Researcher: The target is a response regulator from a two-component signalling system, or possibly one domain of it. Its sequence is: MTHGTILVVEDDIIIATLLQTRLKKLGFSVVHISATAEDAIMKATELKPDLALMDIRLKGESDGIGAAEAIREKENIPVIYLTSHSDEDTLERAKKTKPAGYIIKPFTDDILRTTIEIALYSSGKTG

The starting binder is a nanobody, numbered sequentially along the chain rather than by an antibody scheme: QVQLQESGGGLVQPGGSLRLSCAASGTGSLSNYVGWYRQAPGKERELVASIFRDGFTIYAESVEGRFTISRDNVKNTLYLQMNSLKPEDTAMYYCRDGMRDSWGQGTQVTVSS

Here is the predicted structure of the unmutated complex.
């Protein structure tokens, strides 16, 4: 049995709180919630979570796609995007970062669990 | 908004050196994740080197040991020192701010005798 450690990157406190509650219920550990792309890169470097859940849209000049690319390139940490139907215009750019998965808001516990489990299995193989 | 302007390209003989500069201007500064890319005619754009605000660097295998990326966070400028240039380094070189997916217009590097 292994607990997965997760960095949540989400600037909407309601969604972030929901994610934290549901992830804990599913047996995962949320090591930090970042509200900005810059904090996400710093915390991924500092805490080296097993996975990052990344909102595609973040406030400010930088978006979640840039942060995801940076985290993956620097730390080789898998990233799952949190998306909505209104994010279709950014989807082509997001695909090029080769994420470990997508979760469309609003989400179910089953989708959250299975998407994370598949991503962790794929990234956790030794050899 | 950040605007990126490359300079320092040109014609050089094999074995020569060039130093590229990328100045960031506008309302923003260079982000945490910046780098140089290049595109030769008929080929896809490829990563040459990246650098993070904390100094961590990534190089393409084809340039490692010959090229050095650096950044000046005070002057908002990204640099690429290119030594021991080869004909296969011939390409248009682009500065990129990866956090914003912003690109410069490019500067041509041509290595030929």
């Amino acid at each position: 049995m292994t607990h997965g450690t997760i960095l949540v990157v989400e600037d909407d406190i309601i969604i972030a709180t929901l994610l934290q509650t549901r992830l804990k219920k599913l047996g995962f550990s949320v090591v930090h919630i970042s509200a900005t792309a810059e904090d996400a890169i710093m915390k991924a470097t500092e805490l080296k979570p097993d996975l990052a859940l990344m909102d595609i849209r973040l406030k400010g000049e930088s978006d979640g796609i840039g942060a995801a690319e940076a985290i993956r390139e620097k730390e080789n940490i898998p990233v799952i995007y949190l998306t909505s139907h209104s994010d279709e215009d950014t989807l082509e750019r997001a695909k090029k970062t080769k994420p470990a998965g997508y979760i469309i808001k609003p989400f179910t516990d089953d989708i959250l669990r299975t998407t994370i489990e598949i991503a962790l299995y794929s990234s956790g193989k030794t050899g | 908004q950040v605007q990126l302007q490359e300079s320092g390209g040109g014609l050089v003989q094999p074995g020569g050196s060039l130093r590229l500069s990328c100045a960031a201007s506008g309302t923003g500064s260079l982000s945490n994740y910046v780098g140089w890319y290049r595109q030769a005619p008929g080929k896809e754009r490829e990563l040459v080197a990246s650098i993070f605000r904390d100094g961590f660097t990534i190089y393409a295998e084809s340039v490692e040991g010959r090229f050095t990326i650096s950044r000046d966070n005070v002057k908002n400028t990204l640099y690429l020192q290119m030594n021991s240039l080869k004909p296969e380094d011939t390409a248009m070189y682009y500065c990129r701010d990866g956090m914003r997916d912003s690109w410069g217009q490019g500067t041509q590097v041509t290595v030929s005798s």

Where does it sit?

Modeller: It covers a mostly helical surface, where the target's Ala37, Ile41, Gly66 and Ala70 form a nonpolar patch. Around this lie Glu38, Glu69, Glu73, Lys74, Arg93 and a loop running from Glu61 to Asp63. Every structure and every effect on binding here comes from computation, not measurement.

Researcher: The first variant pairs Ile58→Ala in the binder's CDR2 with Met99→Leu in CDR3. What happens?

Modeller: The pair is predicted to strengthen binding. Ala58 still touches the target's Glu73, as isoleucine does. Leu99 keeps methionine's contacts with Ala37, Ile41 and Gly66, gives up Ser62 and Ala67, and adds Glu38 and a backbone-to-backbone hydrogen bond with Asp63. The binder's Tyr33 also gains a hydrogen bond to Glu73, while its Asn32 now bonds to Glu38 through backbone. Compact leucine may suit the nonpolar patch, but neither substitution can be credited alone. Both enter the template, the best design so far.

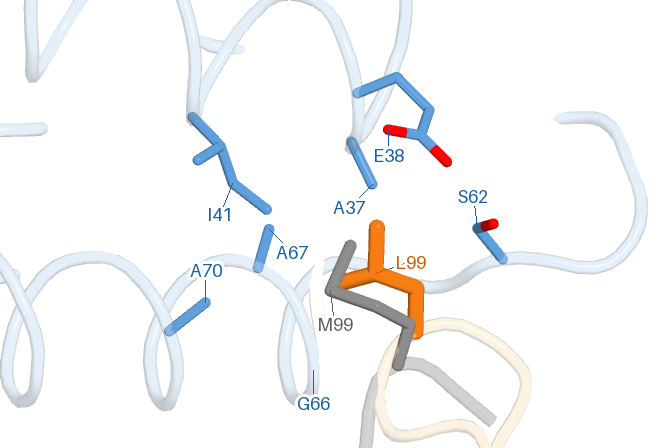
Met99→Leu beside the target's Ala37, Glu38, Ile41 and Gly66, with the old side chain gray, the new one orange and target residues blue. Here and below, any dashes link polar atoms that lie close in one sampled model; the text goes by what most predictions agree on, which may be fewer bonds.

Researcher: What about Asp101→Arg in CDR3?

Modeller: That is a large predicted loss. Asp101 forms a salt bridge with the target's Arg93, whereas the variant cannot be placed reliably on the target. Arginine would turn that attraction into repulsion, which is the likely cause. The template keeps aspartate.

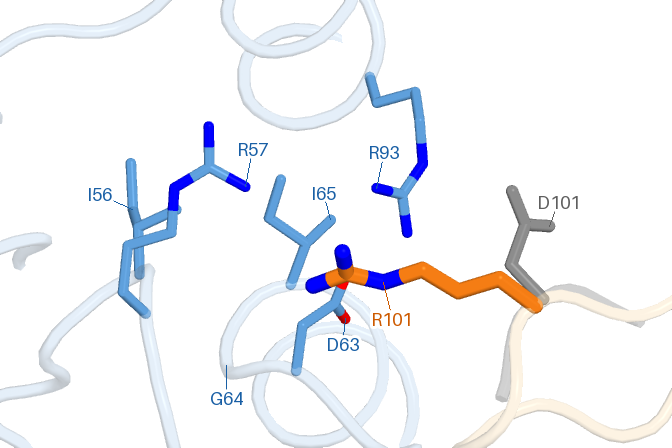
Asp101→Arg laid onto the template's pose, near the target's Asp63 and Arg93.

Researcher: And Tyr33→Glu in CDR1?

Modeller: It is predicted to weaken binding greatly. Tyr33 rests against the target's Glu69, Ala70 and Glu73 and hydrogen-bonds to both glutamates. The variant has no dependable pose, but glutamate would remove the ring and bring a negative charge next to two others. Tyrosine stays.

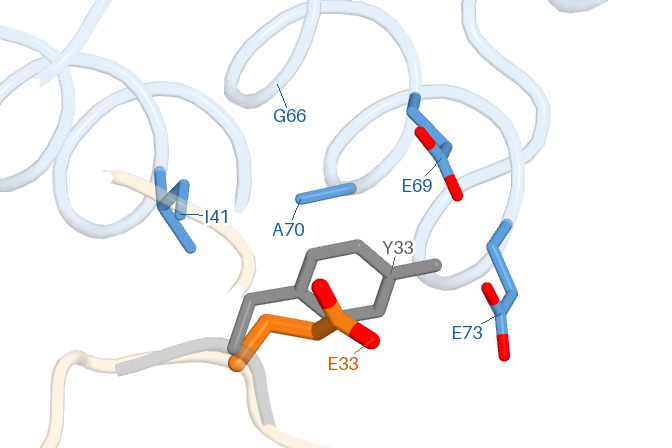
Tyr33→Glu laid onto the template's pose, with the target's Glu69, Ala70 and Glu73.

Researcher: How does Asp54→Tyr in CDR2 fare?

Modeller: It is predicted to be strongly deleterious and is dropped. Asp54 pairs with the target's Lys74, and with tyrosine the binder's placement becomes uncertain. A bulky, neutral ring cannot make that salt bridge, which suggests the charge matters here.

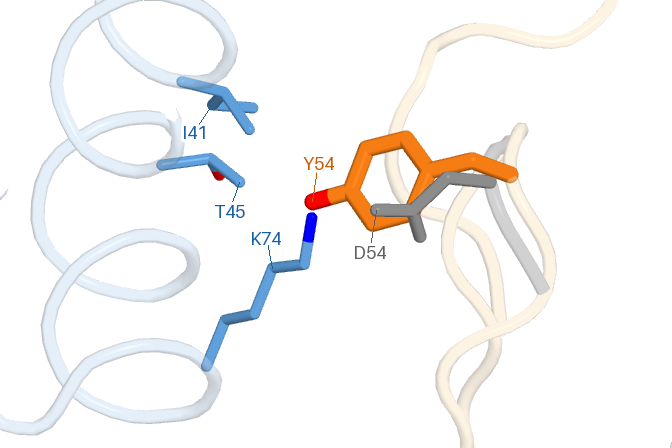
Asp54→Tyr laid onto the template's pose, near the target's Ile41, Thr45 and Lys74.

Researcher: What does Arg96→Leu do in CDR3?

Modeller: It brings a large predicted loss, so the template is unchanged. Arg96 makes a salt bridge with the target's Glu69 but also lies near the like-charged Arg93. Leucine would remove both interactions, and no convincing complex emerges. The attraction probably outweighs the repulsion.

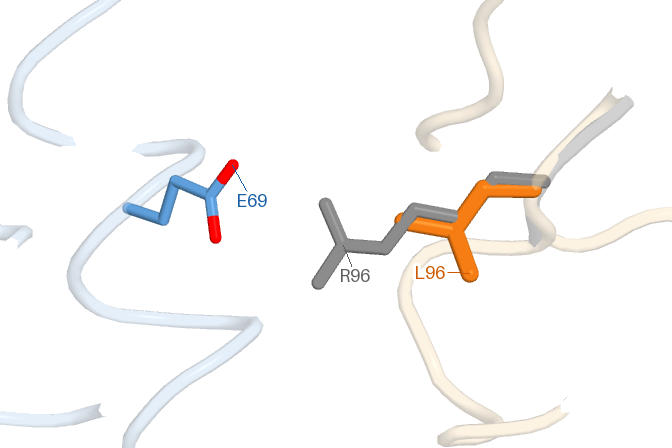
Arg96→Leu laid onto the template's pose, beside the target's Glu69.

Researcher: Suppose the substitution is Tyr33→Ser.

Modeller: Binding is predicted to weaken. The binder adopts a different pose, in which Ser33 hydrogen-bonds to the target's Asp12 and touches Ile14, in place of tyrosine's contacts with Glu69, Ala70 and Glu73. Serine retains a hydroxyl but presumably lacks the reach and surface to hold the original site. It is not kept.

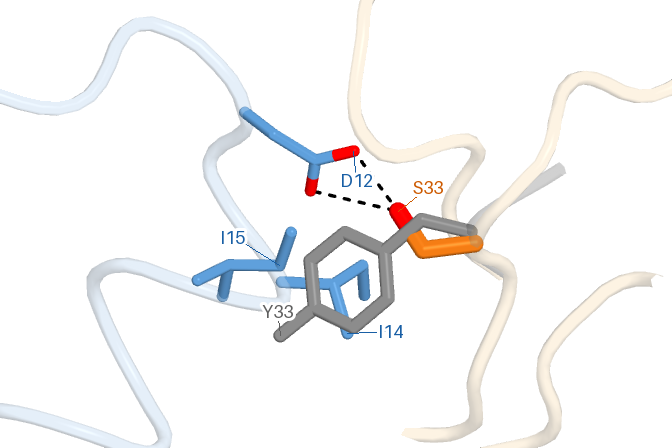
Tyr33→Ser with the template laid onto the variant's pose, near the target's Asp12, Ile14 and Ile15.

Researcher: What about Tyr33→Arg together with Ala58→Arg?

Modeller: Together they are predicted to weaken binding sharply, and neither is carried forward. Both original residues touch the target's Glu73, so positive charges might seem suitable, yet the variant finds no reliable position. Losing the ring or crowding two long side chains together could be responsible, and this pair cannot tell us which.

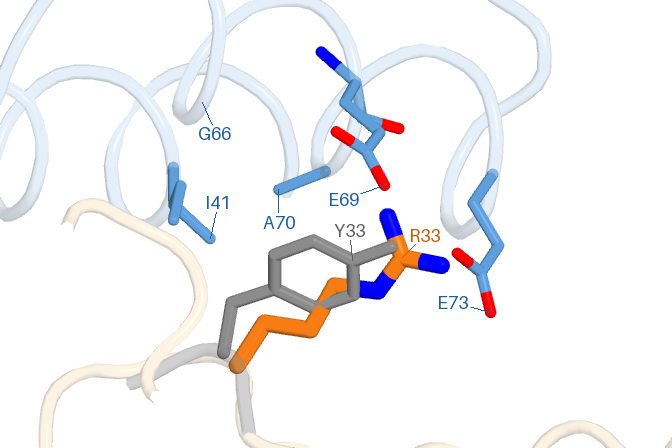
Tyr33→Arg laid onto the template's pose, facing the target's Glu69, Ala70 and Glu73.

Researcher: And Arg96→Glu with Arg100→Gln, both in CDR3?

Modeller: The predicted loss is large, and both arginines stay. They form salt bridges with the target's Glu69 and Glu61, respectively. The variant's pose is unresolved, but Glu96 would face a like charge and Gln100 would have no charge to offer. Either change could contribute.

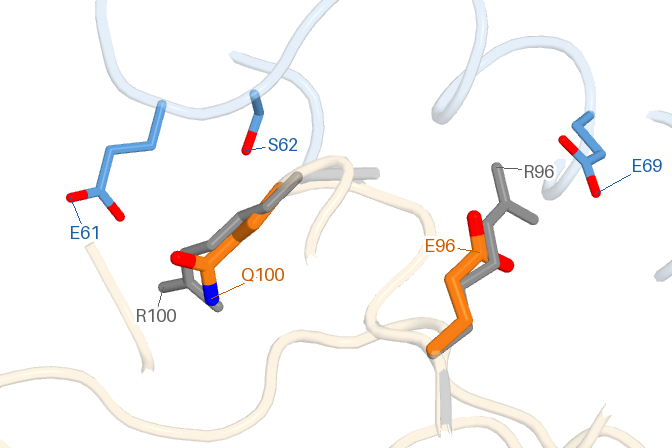
Arg96→Glu and Arg100→Gln laid onto the template's pose, with the target's Glu61, Ser62 and Glu69.

Researcher: What comes of Phe56→Tyr in CDR2?

Modeller: This is a predicted gain. Either ring lies against the target's Lys74, and the added hydroxyl shows no new hydrogen bond. Elsewhere, the binder's Gln1 makes closer contact with Glu61, and its Tyr33 loses the hydrogen bond to Glu69. These contacts do not clearly explain the improvement. Tyr56 joins the template.

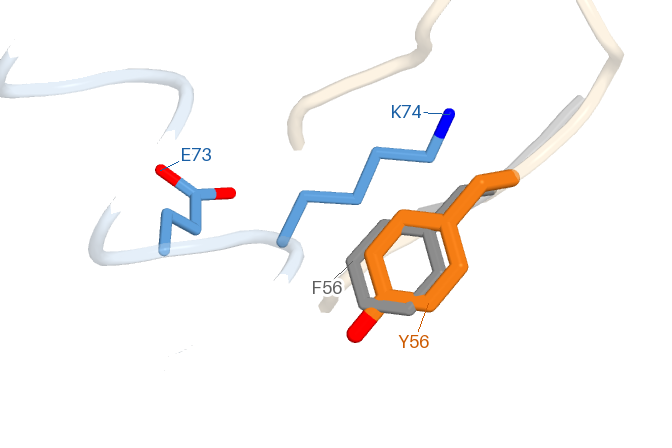
Phe56→Tyr next to the target's Glu73 and Lys74.

Researcher: How about Tyr56→Met combined with Arg100→Lys?

Modeller: That combination is predicted to be highly deleterious and is set aside. The template has a ring against the target's Lys74 and an arginine paired with Glu61, while the variant has no trustworthy pose. Methionine lacks the flat face, and lysine, though positive, has less reach and fewer hydrogen-bond donors than arginine. Their effects cannot be separated.

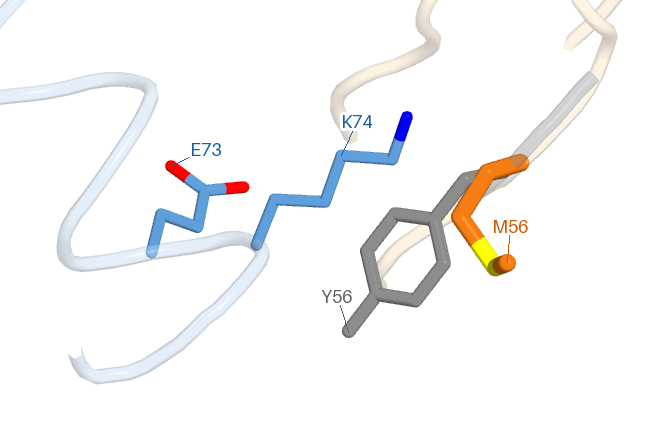
Tyr56→Met laid onto the template's pose, beside the target's Glu73 and Lys74.

Researcher: And Tyr33→Phe with Tyr56→Arg?

Modeller: Binding is predicted to weaken markedly, so both tyrosines remain. No clear placement is found. Phe33 would keep the ring but lose the hydroxyl that bonds to the target's Glu73, and Arg56 would put a positive charge beside Lys74. With both changed, we cannot conclude that the hydroxyl itself is essential.

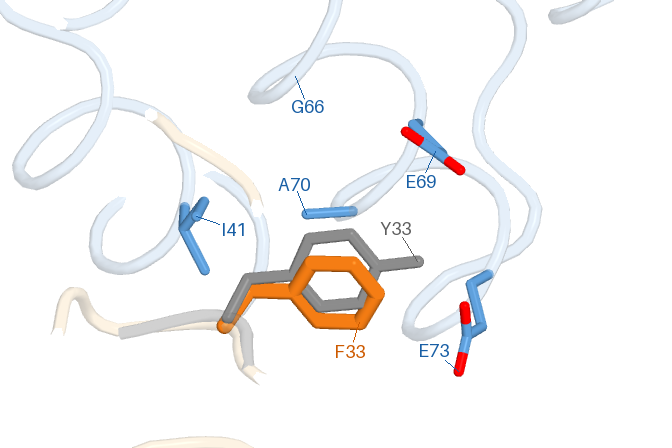
Tyr33→Phe laid onto the template's pose, near the target's Glu69, Ala70 and Glu73.

Researcher: What is the effect of Phe52→Tyr in CDR2?

Modeller: It is predicted to be beneficial. Phe52 touches the target's Ile41, Ala70 and Lys74. Tyrosine keeps the last two and adds hydrogen bonds to the Ala70 backbone and to Glu73. The binder's Tyr33 leaves Glu73 and bonds to Glu69 again, and its Leu99 regains the backbone bond to Asp63, which is absent in the preceding template. The hydroxyl plausibly helps by finding polar partners while the ring stays in contact. Tyr52 enters the template.

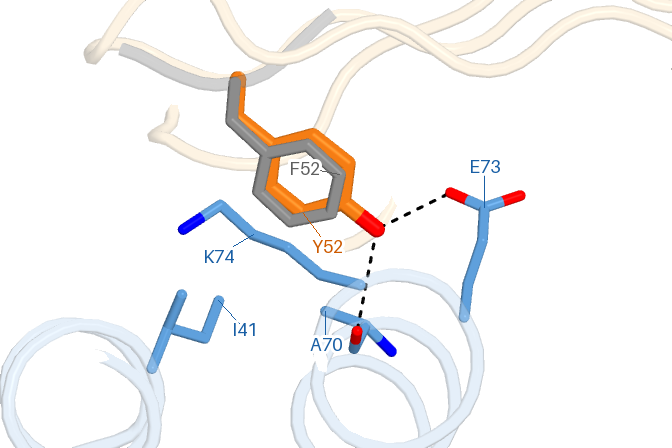
Phe52→Tyr among the target's Ile41, Ala70, Glu73 and Lys74.

Researcher: What about Ser31→Arg in CDR1 alongside Ser50→Tyr in CDR2?

Modeller: They give a large predicted loss and are discarded. Ser31 only grazes the target's Glu38, while Ser50 hydrogen-bonds to Glu73. The variant settles into no reliable arrangement. Tyrosine may be too big for the space serine occupies, though the arginine could also be responsible.

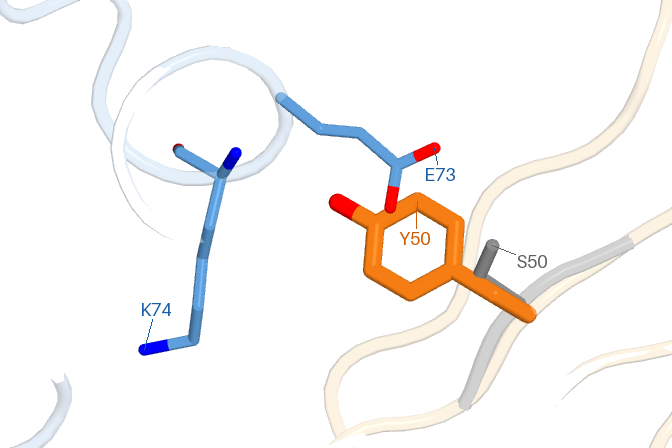
Ser50→Tyr laid onto the template's pose, near the target's Glu73 and Lys74.

Researcher: How does Leu99→Lys turn out?

Modeller: It is predicted to weaken binding severely, leaving the pose in doubt. Leu99 nestles against the target's Ala37, Glu38, Ile41 and Gly66. Although there are acidic residues nearby, this spot is largely nonpolar, and burying a charge there is probably costly. Leucine is retained.

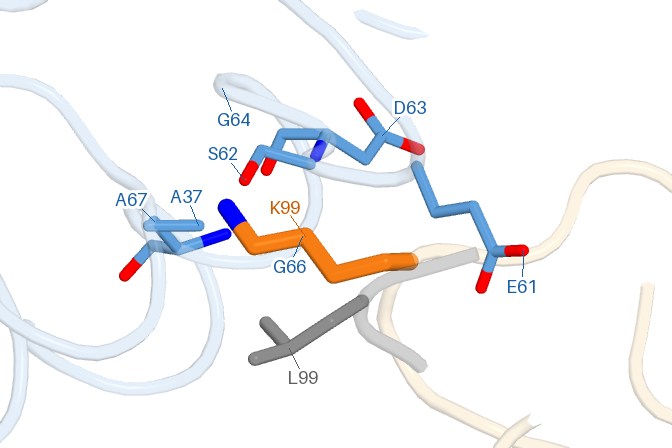
Leu99→Lys laid onto the template's pose, near the target's Ala37, Glu61, Asp63 and Gly66.

Researcher: And Ser50→Arg with Leu99→Tyr?

Modeller: A large loss is predicted, and the template stands. Ser50's hydrogen bond to the target's Glu73 and Leu99's nonpolar contacts give way to an uncertain complex. Both replacements are larger, so crowding is plausible, but it cannot be assigned to either position.

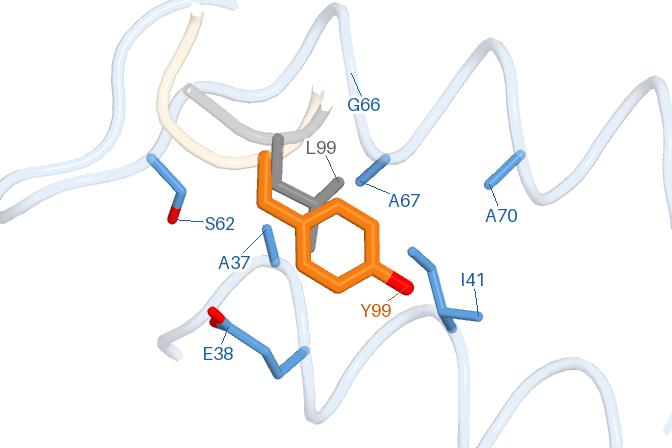
Leu99→Tyr with the target's Ala37, Glu38, Ile41 and Gly66.

Researcher: What does Tyr33→Arg do on its own?

Modeller: It is predicted to be strongly deleterious, so tyrosine stays. In this template, Tyr33 covers the target's Gly66, Glu69 and Ala70 and hydrogen-bonds to Glu69. With arginine, there is no credible pose. Since glutamate and serine also fall short, I infer that the ring's fit matters more than matching the nearby charge.

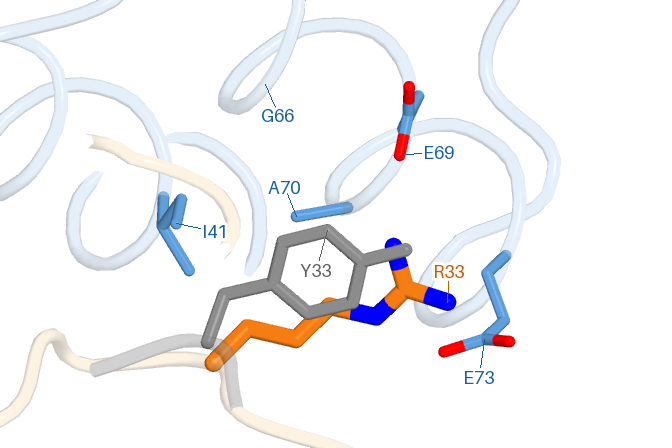
Tyr33→Arg laid onto the template's pose, over the target's Gly66, Glu69 and Ala70.

Researcher: And Arg100→Tyr?

Modeller: That substitution is predicted to weaken binding substantially and is not adopted. Arg100 lies along the target's Glu61 and forms a salt bridge with it, whereas the variant cannot be positioned with any certainty. Tyrosine offers surface but no charge. Since the paired variant containing lysine also loses ground, arginine's shape may matter too.

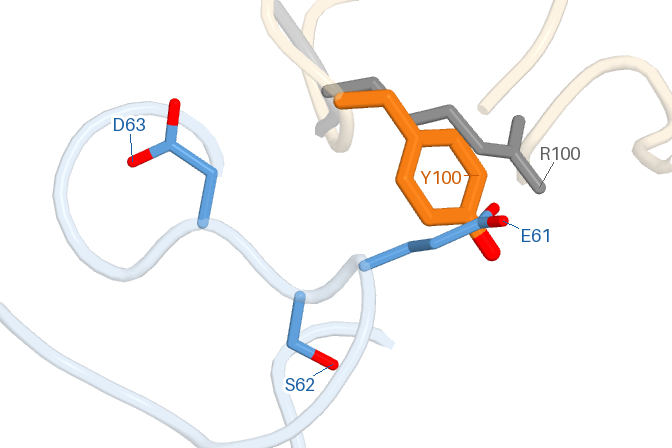
Arg100→Tyr laid onto the template's pose, beside the target's Glu61, Ser62 and Asp63.

Researcher: Which design is best overall?

Modeller: It is the one carrying Phe52→Tyr, Phe56→Tyr, Ile58→Ala and Met99→Leu. It is predicted to bind far more strongly than the starting nanobody, and its interface is modelled with confidence. Its sequence is: QVQLQESGGGLVQPGGSLRLSCAASGTGSLSNYVGWYRQAPGKERELVASIYRDGYTAYAESVEGRFTISRDNVKNTLYLQMNSLKPEDTAMYYCRDGLRDSWGQGTQVTVSS

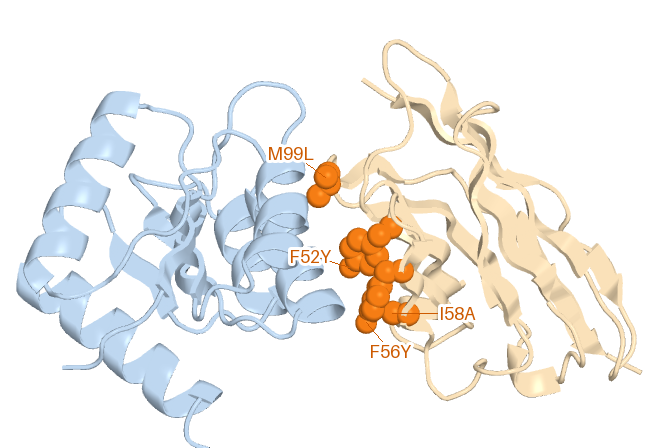
The final complex, with the target pale blue, the binder pale orange and the side chains that differ from the start as orange spheres.

Researcher: So what does this target want from a binder?

Modeller: The predictions favor a nonpolar centre ringed by matched charges. In the centre, the binder's Leu99 meets the target's Ala37, Ile41 and Gly66, while Tyr33 covers Gly66, Glu69 and Ala70. Tyr52 combines ring contact with hydrogen bonds to Ala70 and Glu73, and Tyr56 rests on Lys74. Small residues at binder positions 50 and 58 appear to suit Glu73, though that evidence comes only from paired substitutions.

Around the edge, they favor the binder's Arg96 and Arg100 opposite the target's Glu69 and Glu61, and its Asp54 and Asp101 opposite Lys74 and Arg93. The binder's Arg53 also pairs with Glu38, but no variant tests it. The changes to avoid are removing or reversing those charges, putting a charge at position 99, and giving up the ring at position 33, even for a side chain whose charge seems to complement the target.